# Antibody variants against a DUF6193 family protein

A loop methionine, surrounded by side chains from both antibody chains, marks the binding site on this target, a DUF6193 family natural product biosynthesis protein from Streptomycetaceae. Every structure and outcome here comes from computer prediction, with nothing measured in an assay.

Target sequence: MTIDGMDGERDREWRAALGAWRPPHKAGDWASPAMWRLLQLAVDEPVLRALFPWTSMNELHVSTTGDFRDYRSESFPAISASASGFVVMAHPWGLEHVVLETSDPVAALACMVRLMEDRLPAP

Starting antibody Fv: VH: EVQLVESGAEVKKPGASVKVSCKASGYTFTRYPITWVRQAPGQGLEWMGWIYPYFGLFNYAQRLQGRVTMTTDTSTSTAYMELRSLRSDDTAVYYCARVAYDDDVPPALLFDPWGQGTLVTVSS VL: DIQMTQSPSSLSASVGDRVTITCRASQSIYPGLNWYQQKPGKAPKLLISAATSLQSGVPSRFSGSGSGTDFTLTISSLQPDDFATYYCQQTMTVDFTFGQGTKLEIK

Backbone model:
């Protein structure tokens, strides 16, 4: 993993998110291993890497800002992770907006990125 | 209005099991985890674990691993906590609470509302 | 696991006094720090979430501050209704940990 080209607060937040979920995990904790797997892939996804990550419970979120108050207003997609797989939600904390359930974190991240492209300017 | 209503007080002998219920109303039950917290007489709050109904996820406090099971019945919007192999130091008030996020700072989680508490007495 | 240490463990003060209660975490937990009030025989009541967010219906004399590992609950002018035990709680890890409590007695 490298985030050297993104010095400052964003780099710090990706390191913090990875650190928070880094093994070892407690016996019977079947959310943390899946979150760890997801974050290791997400940090290398160019669209997501350019954003600020945050996690809550078993969910990965992103934002254009480090100001927590703006997270709600952006309404970006999120991924919930567990031993049962990955659930992509079109909106944060929105189980009624599930668009994909998969055992493959690569597929989940690809789905999240596609949803983000509808909400970000094209390059 | 969001409410959590717990089952009535229980008296148990050491070695028995207890199952406390927590019936939720006023919100979409599956969208929020339920957590359990106990308080022994004259003591502080001890977090026991949470269950997240939609995902079927649970996480238990390390010192209770192997003795506690948390389940839900989504058709009745009811959460359950079962504690096995009871000991006298399991005598406590057992609370359920809903886990929610802060409206202004979503990464922050909070417990609101709480159930009224269920006294479980374990005596020989 | 994260250890949460409150100070003081008990405190007596007079009506009108400014009261502060501190909570220290063994690692950084901002913003996932809550304050609860508990009166005898009742469930805890959430006062402050996310270190500083005052809950609806909670009097404005209550405030929270701090970041990183050090947090403070302040009551700007103590009232008789504020007799209670106060708990801090962290929610930044999957294990939600409480401080040991601070009992506030009013003279």
């Amino acid at each position: 993993m490298t985030i050297d080209g993104m010095d400052g607060e964003r780099d710090r937040e990706w390191r913090a998110a990875l650190g928070a979920w880094r093994p070892p995990h407690k016996a019977g904790d079947w959310a943390s291993p899946a979150m760890w797997r997801l974050l290791q892939l997400a940090v290398d996804e160019p669209v997501l890497r350019a954003l600020f990550p945050w996690t809550s419970m078993n969910e990965l979120h992103v934002s254009t800002t480090g100001d927590f108050r703006d997270y709600r207003s952006e309404s970006f997609p999120a991924i919930s992770a567990s031993a049962s797989g990955f659930v992509v939600m079109a909106h944060p904390w929105g189980l009624e907006h599930v668009v994909l359930e998969t055992s493959d974190p690569v597929a989940a991240l690809a789905c999240m990125v596609r949803l983000m492209e509808d909400r970000l300017p094209a390059p | 209005e969001v409410q959590l209503v717990e089952s009535g007080a229980e008296v148990k002998k050491p070695g028995a099991s207890v199952k406390v219920s927590c019936k939720a109303s006023g919100y979409t039950f599956t969208r929020y985890p339920i957590t359990w917290v106990r308080q022994a007489p004259g003591q502080g709050l001890e977090w026991m674990g949470w269950i997240y109904p939609y995902f079927g996820l649970f996480n238990y406090a390390q010192r209770l691993q192997g003795r506690v099971t948390m389940t839900t019945d989504t058709s009745t919007s009811t959460a359950y906590m079962e504690l096995r192999s009871l000991r006298s130091d399991d005598t406590a008030v057992y609370y359920c609470a809903r886990v929610a996020y802060d409206d202004d700072v979503p990464p922050a989680l909070l417990f609101d509302p709480w159930g009224q508490g269920t006294l479980v007495t374990v005596s020989s | 696991d994260i250890q949460m240490t409150q100070s003081p463990s008990s405190l007596s003060a007079s009506v009108g006094d400014r009261v502060t209660i501190t909570c220290r975490a063994s690692q950084s937990i901002y913003p996932g720090l809550n304050w609860y009030q508990q009166k005898p025989g009742k469930a805890p009541k959430l006062l402050i979430s996310a270190a500083t967010s005052l809950q609806s219906g909670v009097p404005s004399r209550f405030s929270g501050s701090g970041s990183g590992t050090d947090f403070t609950l302040t009551i700007s002018s103590l009232q008789p209704d504020d007799f209670a035990t106060y708990y801090c709680q962290q929610t930044m890890t999957v294990d939600f940990t409480f401080g040991q409590g601070t009992k506030l007695e009013i003279k």

The prefixes H: and L: mark the antibody's heavy and light chains, each numbered sequentially, and target residues have no prefix. Each candidate is built from and compared with the parent sequence, the best design so far.

1. What does H:Y32R do in CDR-H1, where the tyrosine has no stable contact with the target? Predicted binding is about the same, and the parent sequence stays. The arginine only grazes W93, so neither side chain appears to contribute much.

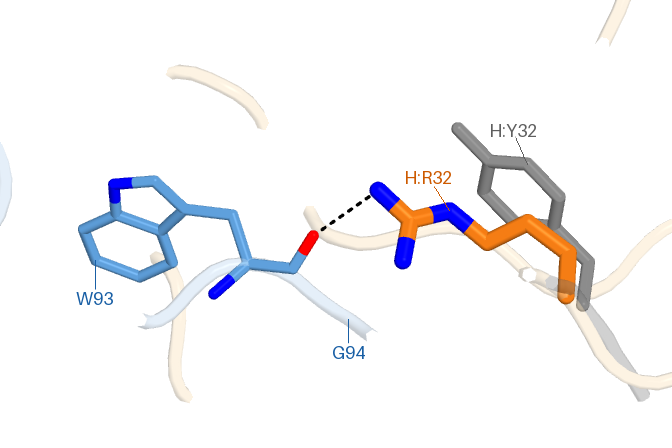
H:Y32R near W93 and G94, with the old side chain gray, the new one orange and target residues blue. In every panel, a dashed line is a polar contact in that particular model; the description keeps to bonds found in a majority of the models.

2. How does H:D104S fare in CDR-H3, where the aspartate brushes F68, R69 and R72? It brings a predicted gain and joins the parent sequence. The serine merely skims Y71 and R72, but the H:P106 backbone now hydrogen-bonds to W93, and H:L109 packs against that tryptophan. The benefit may come from how the loop settles.

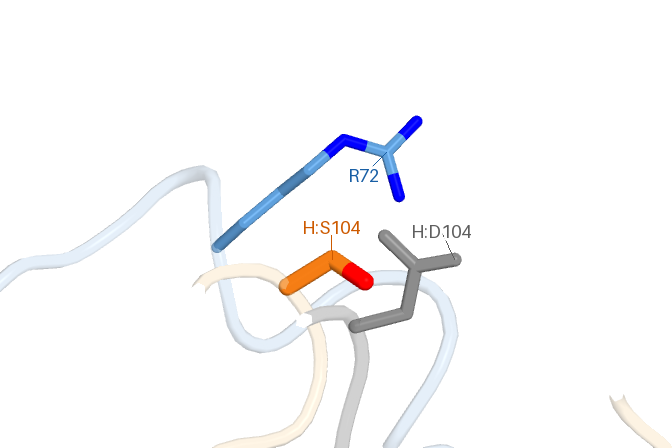
H:D104S near R72, with the old binder laid onto the new pose.

3. H:P33 rests against M57, and H:L109 against M57 and W93, so what follows from H:P33L with H:L109Y? The pair is predicted to weaken binding and is dropped. Both new residues touch M57, and the tyrosine also meets S56 and hydrogen-bonds to E59. However, the backbone hydrogen bonds from H:P106 to W93 and H:P107 to S56 disappear. Added bulk may displace CDR-H3, though neither replacement can be blamed alone.

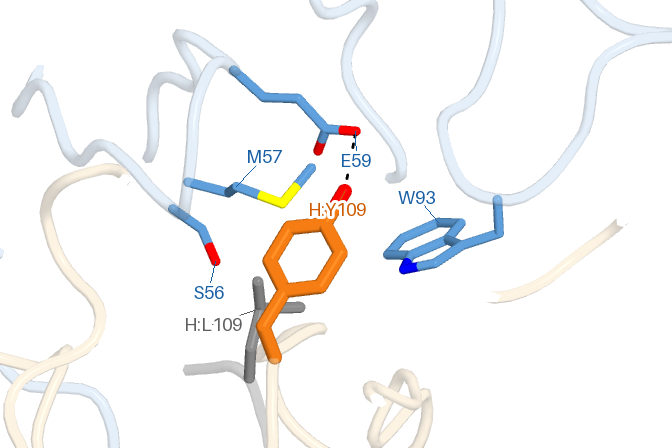
H:L109Y with S56, M57, E59 and W93.

4. What happens when H:Y52R puts a charge in place of a CDR-H2 ring lying against M57 and L95? The prediction hardly moves, leaving the parent sequence unchanged. Arginine contacts M57 and W93, hydrogen-bonds to N58 and forms a salt bridge with E59. The same two CDR-H3 backbone bonds are lost, perhaps cancelling these additions.

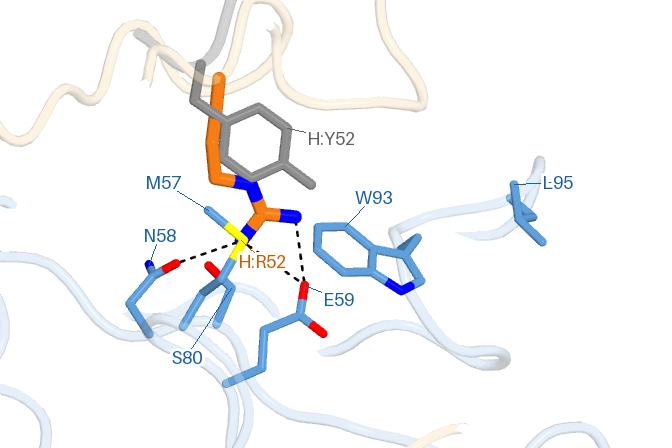
H:Y52R among M57, N58, E59, W93 and L95.

5. Does H:P53I matter, given that this CDR-H2 proline makes no lasting target contact? The result is a large predicted gain, and the replacement is carried forward. Isoleucine has no lasting contact either, but H:V105 and H:A108 now meet W54, and L:M92 meets A20. Removing proline's backbone constraint may let the antibody seat differently.

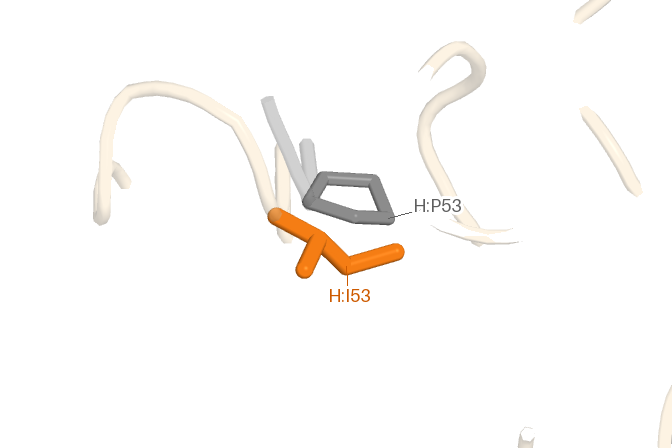
H:P53I, with no target residue close enough to draw.

6. H:L109 now lies against S56 and M57, so what does shortening it through H:L109V do? A predicted loss follows, and leucine stays. Valine keeps M57 but gives up S56, while the H:P33 contact with M57 and the H:R31 salt bridge to E96 also go. Valine may be too small to fill this space.

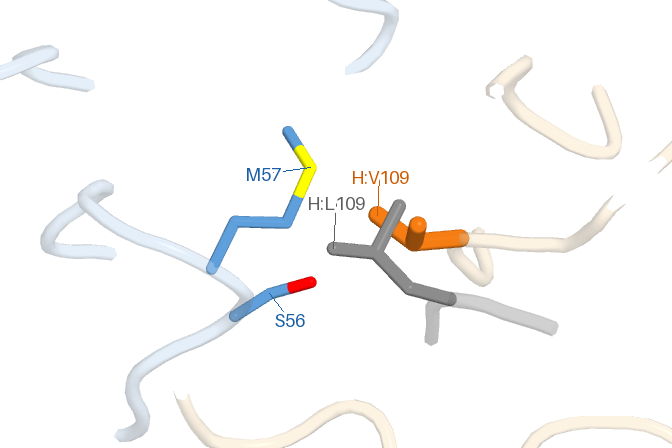
H:L109V beside S56 and M57.

7. What comes of combining H:S104D, where serine skims Y71, with L:Q27W, where the CDR-L1 glutamine hydrogen-bonds to the A20 backbone? This candidate is predicted to strengthen binding and becomes the parent sequence. The restored aspartate only brushes Y71. Tryptophan covers A16, G19 and A20 and hydrogen-bonds to the A16 backbone, while H:F58 picks up W30. Those small helix residues plausibly leave room for a broad ring, although the two replacements are not separated here.

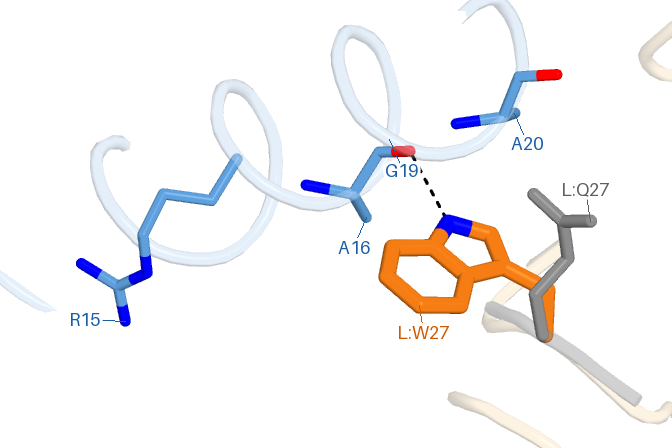
L:Q27W beside R15, A16, G19 and A20.

8. How does threonine compare when L:W27T replaces the ring covering A16, G19 and A20? Binding is predicted to weaken, so tryptophan is retained. Threonine makes no stable target contact, and H:F58 leaves W30. This single replacement supports the idea that reaching the helix matters.

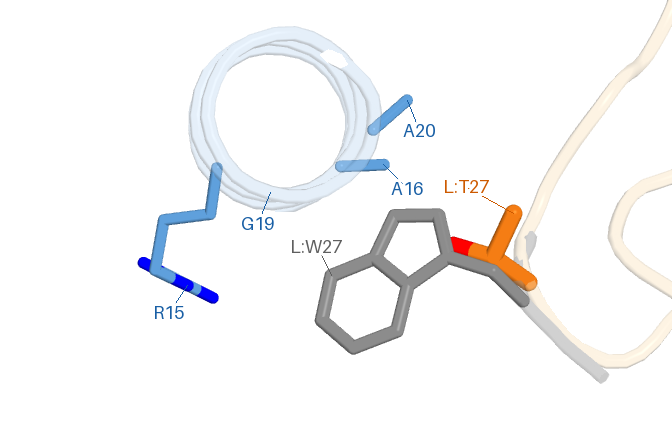
L:W27T beside R15, A16, G19 and A20.

9. L:P31 nestles against W54 and F68, so how does another aromatic ring, from L:P31F, fit there? It yields a predicted loss and is set aside. Phenylalanine keeps W54 but trades F68 for D67, and the H:R31 salt bridge to E96 disappears. Compact proline probably suits this spot better.

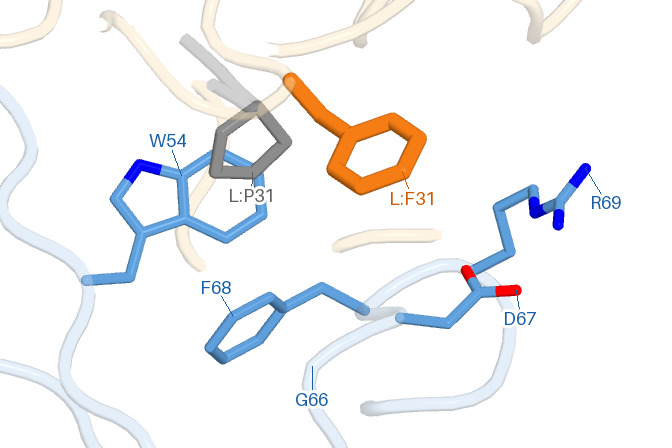
L:P31F with W54, D67 and F68.

10. In CDR-L3, L:M92 touches A17 and A20 and makes a backbone hydrogen bond to T55, while L:T93 touches W21. What do L:M92L and L:T93G do together? The predicted loss is large, and the parent sequence stands. No reliable bound arrangement emerges, so contacts cannot explain the result. Glycine might loosen the loop, but either replacement could be responsible.

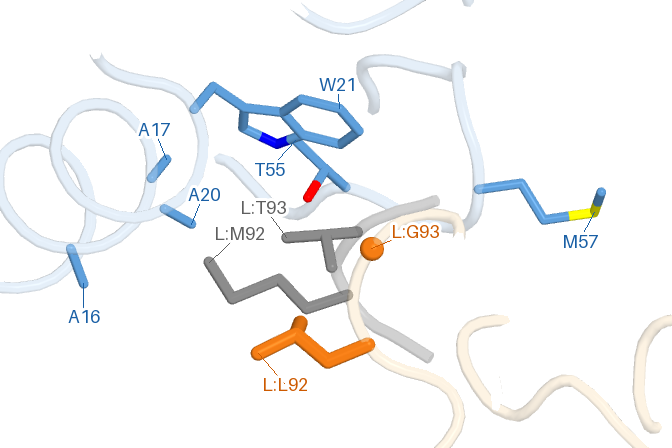
L:M92L and L:T93G with A17, A20, W21 and T55.

11. With H:L57 against W30 and L:T93 against W21, what is the effect of H:L57M plus L:T93W? They are predicted to weaken binding greatly, and neither is kept. Methionine still meets W30, but the new tryptophan lies against A20 instead of W21. The antibody shifts, and H:N59 and H:Y60 lose their hydrogen bonds to K26. Both candidates altering L:T93 fare badly, suggesting a need for threonine's size or shape, though neither isolates it.

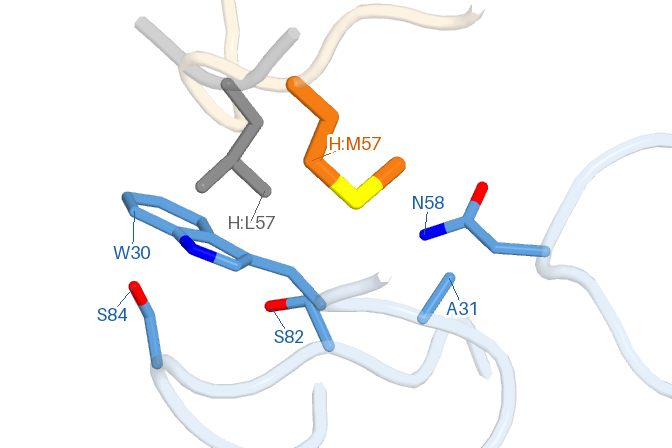
H:L57M near W30, A31, N58, S82 and S84.

12. L:Y30 leans on F68 and hydrogen-bonds to its backbone, so what does L:Y30E change? The outcome is a predicted loss, and tyrosine remains. Glutamate still touches F68 but lacks the hydrogen bond and sits near E13, where the like charges probably repel.

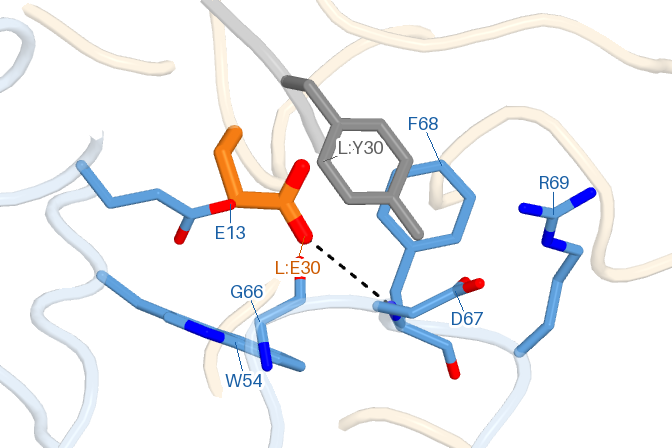
L:Y30E with E13, W54 and F68.

13. What about H:L109I with L:M92Y, where leucine touches S56, M57 and W93, and methionine touches A17 and A20 while its backbone bonds to T55? Predicted binding is essentially level, so the parent sequence holds. Isoleucine keeps only M57, whereas tyrosine preserves methionine's contacts and adds packing against W54 and T55. The replacements may offset each other, or both may be nearly neutral.

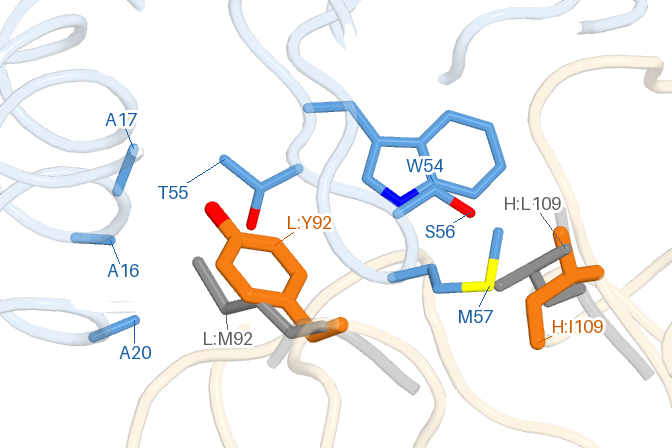
L:M92Y and H:L109I with A17, A20, W54, T55, S56 and M57.

14. H:A108 sits against W54, and L:Y30 holds F68 through packing and a hydrogen bond, so how do H:A108G and L:Y30R fare? Together they give a predicted loss and are not adopted. Glycine scarcely reaches W54 and S56, while arginine leaves F68 for a salt bridge with E13. Their effects cannot be separated, but losses with either charge at L:30 suggest that tyrosine's hold on F68 matters more than charge pairing.

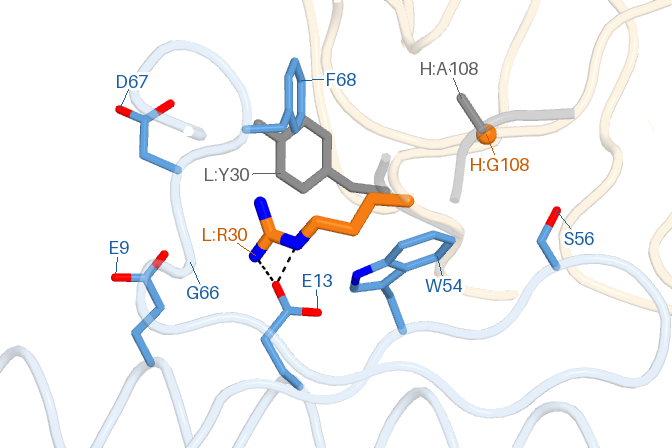
L:Y30R and H:A108G with E13, W54, S56 and F68.

The best design is candidate 7, which differs from the start by H:P53I and L:Q27W, with H:104 back at aspartate. Its predicted gain over the start is large, and its interface is modelled with confidence.

Final sequence: VH: EVQLVESGAEVKKPGASVKVSCKASGYTFTRYPITWVRQAPGQGLEWMGWIYIYFGLFNYAQRLQGRVTMTTDTSTSTAYMELRSLRSDDTAVYYCARVAYDDDVPPALLFDPWGQGTLVTVSS VL: DIQMTQSPSSLSASVGDRVTITCRASWSIYPGLNWYQQKPGKAPKLLISAATSLQSGVPSRFSGSGSGTDFTLTISSLQPDDFATYYCQQTMTVDFTFGQGTKLEIK

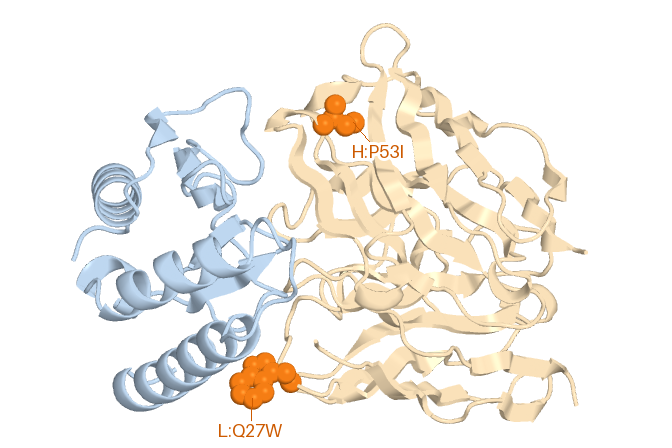
The final complex, with the target pale blue, the binder pale orange and the side chains from H:P53I and L:Q27W as orange spheres.

The predictions favor a nonpolar enclosure for M57, built from H:P33, H:W50, H:Y52, H:L109, L:V94 and L:F96, with a leucine-sized side chain at H:109. Compact residues at H:105 to H:108 and L:31 fit the aromatic surface of W54, F68 and Y71, while CDR-H3 backbone bonds reach S56 and W93. Salt bridges join H:R31 to E96 and L:D95 to K26, though neither antibody residue is varied here.

They also favor a broad ring at L:27 over the helix, tyrosine at L:30 against F68, and isoleucine over proline at H:53, even without direct contact. They argue against shrinking L:27 or H:109, enlarging L:31 and placing a charge at L:30. On the less certain evidence of paired replacements, they also discourage enlarging H:33 and H:109 together, or swapping L:T93 for glycine or tryptophan.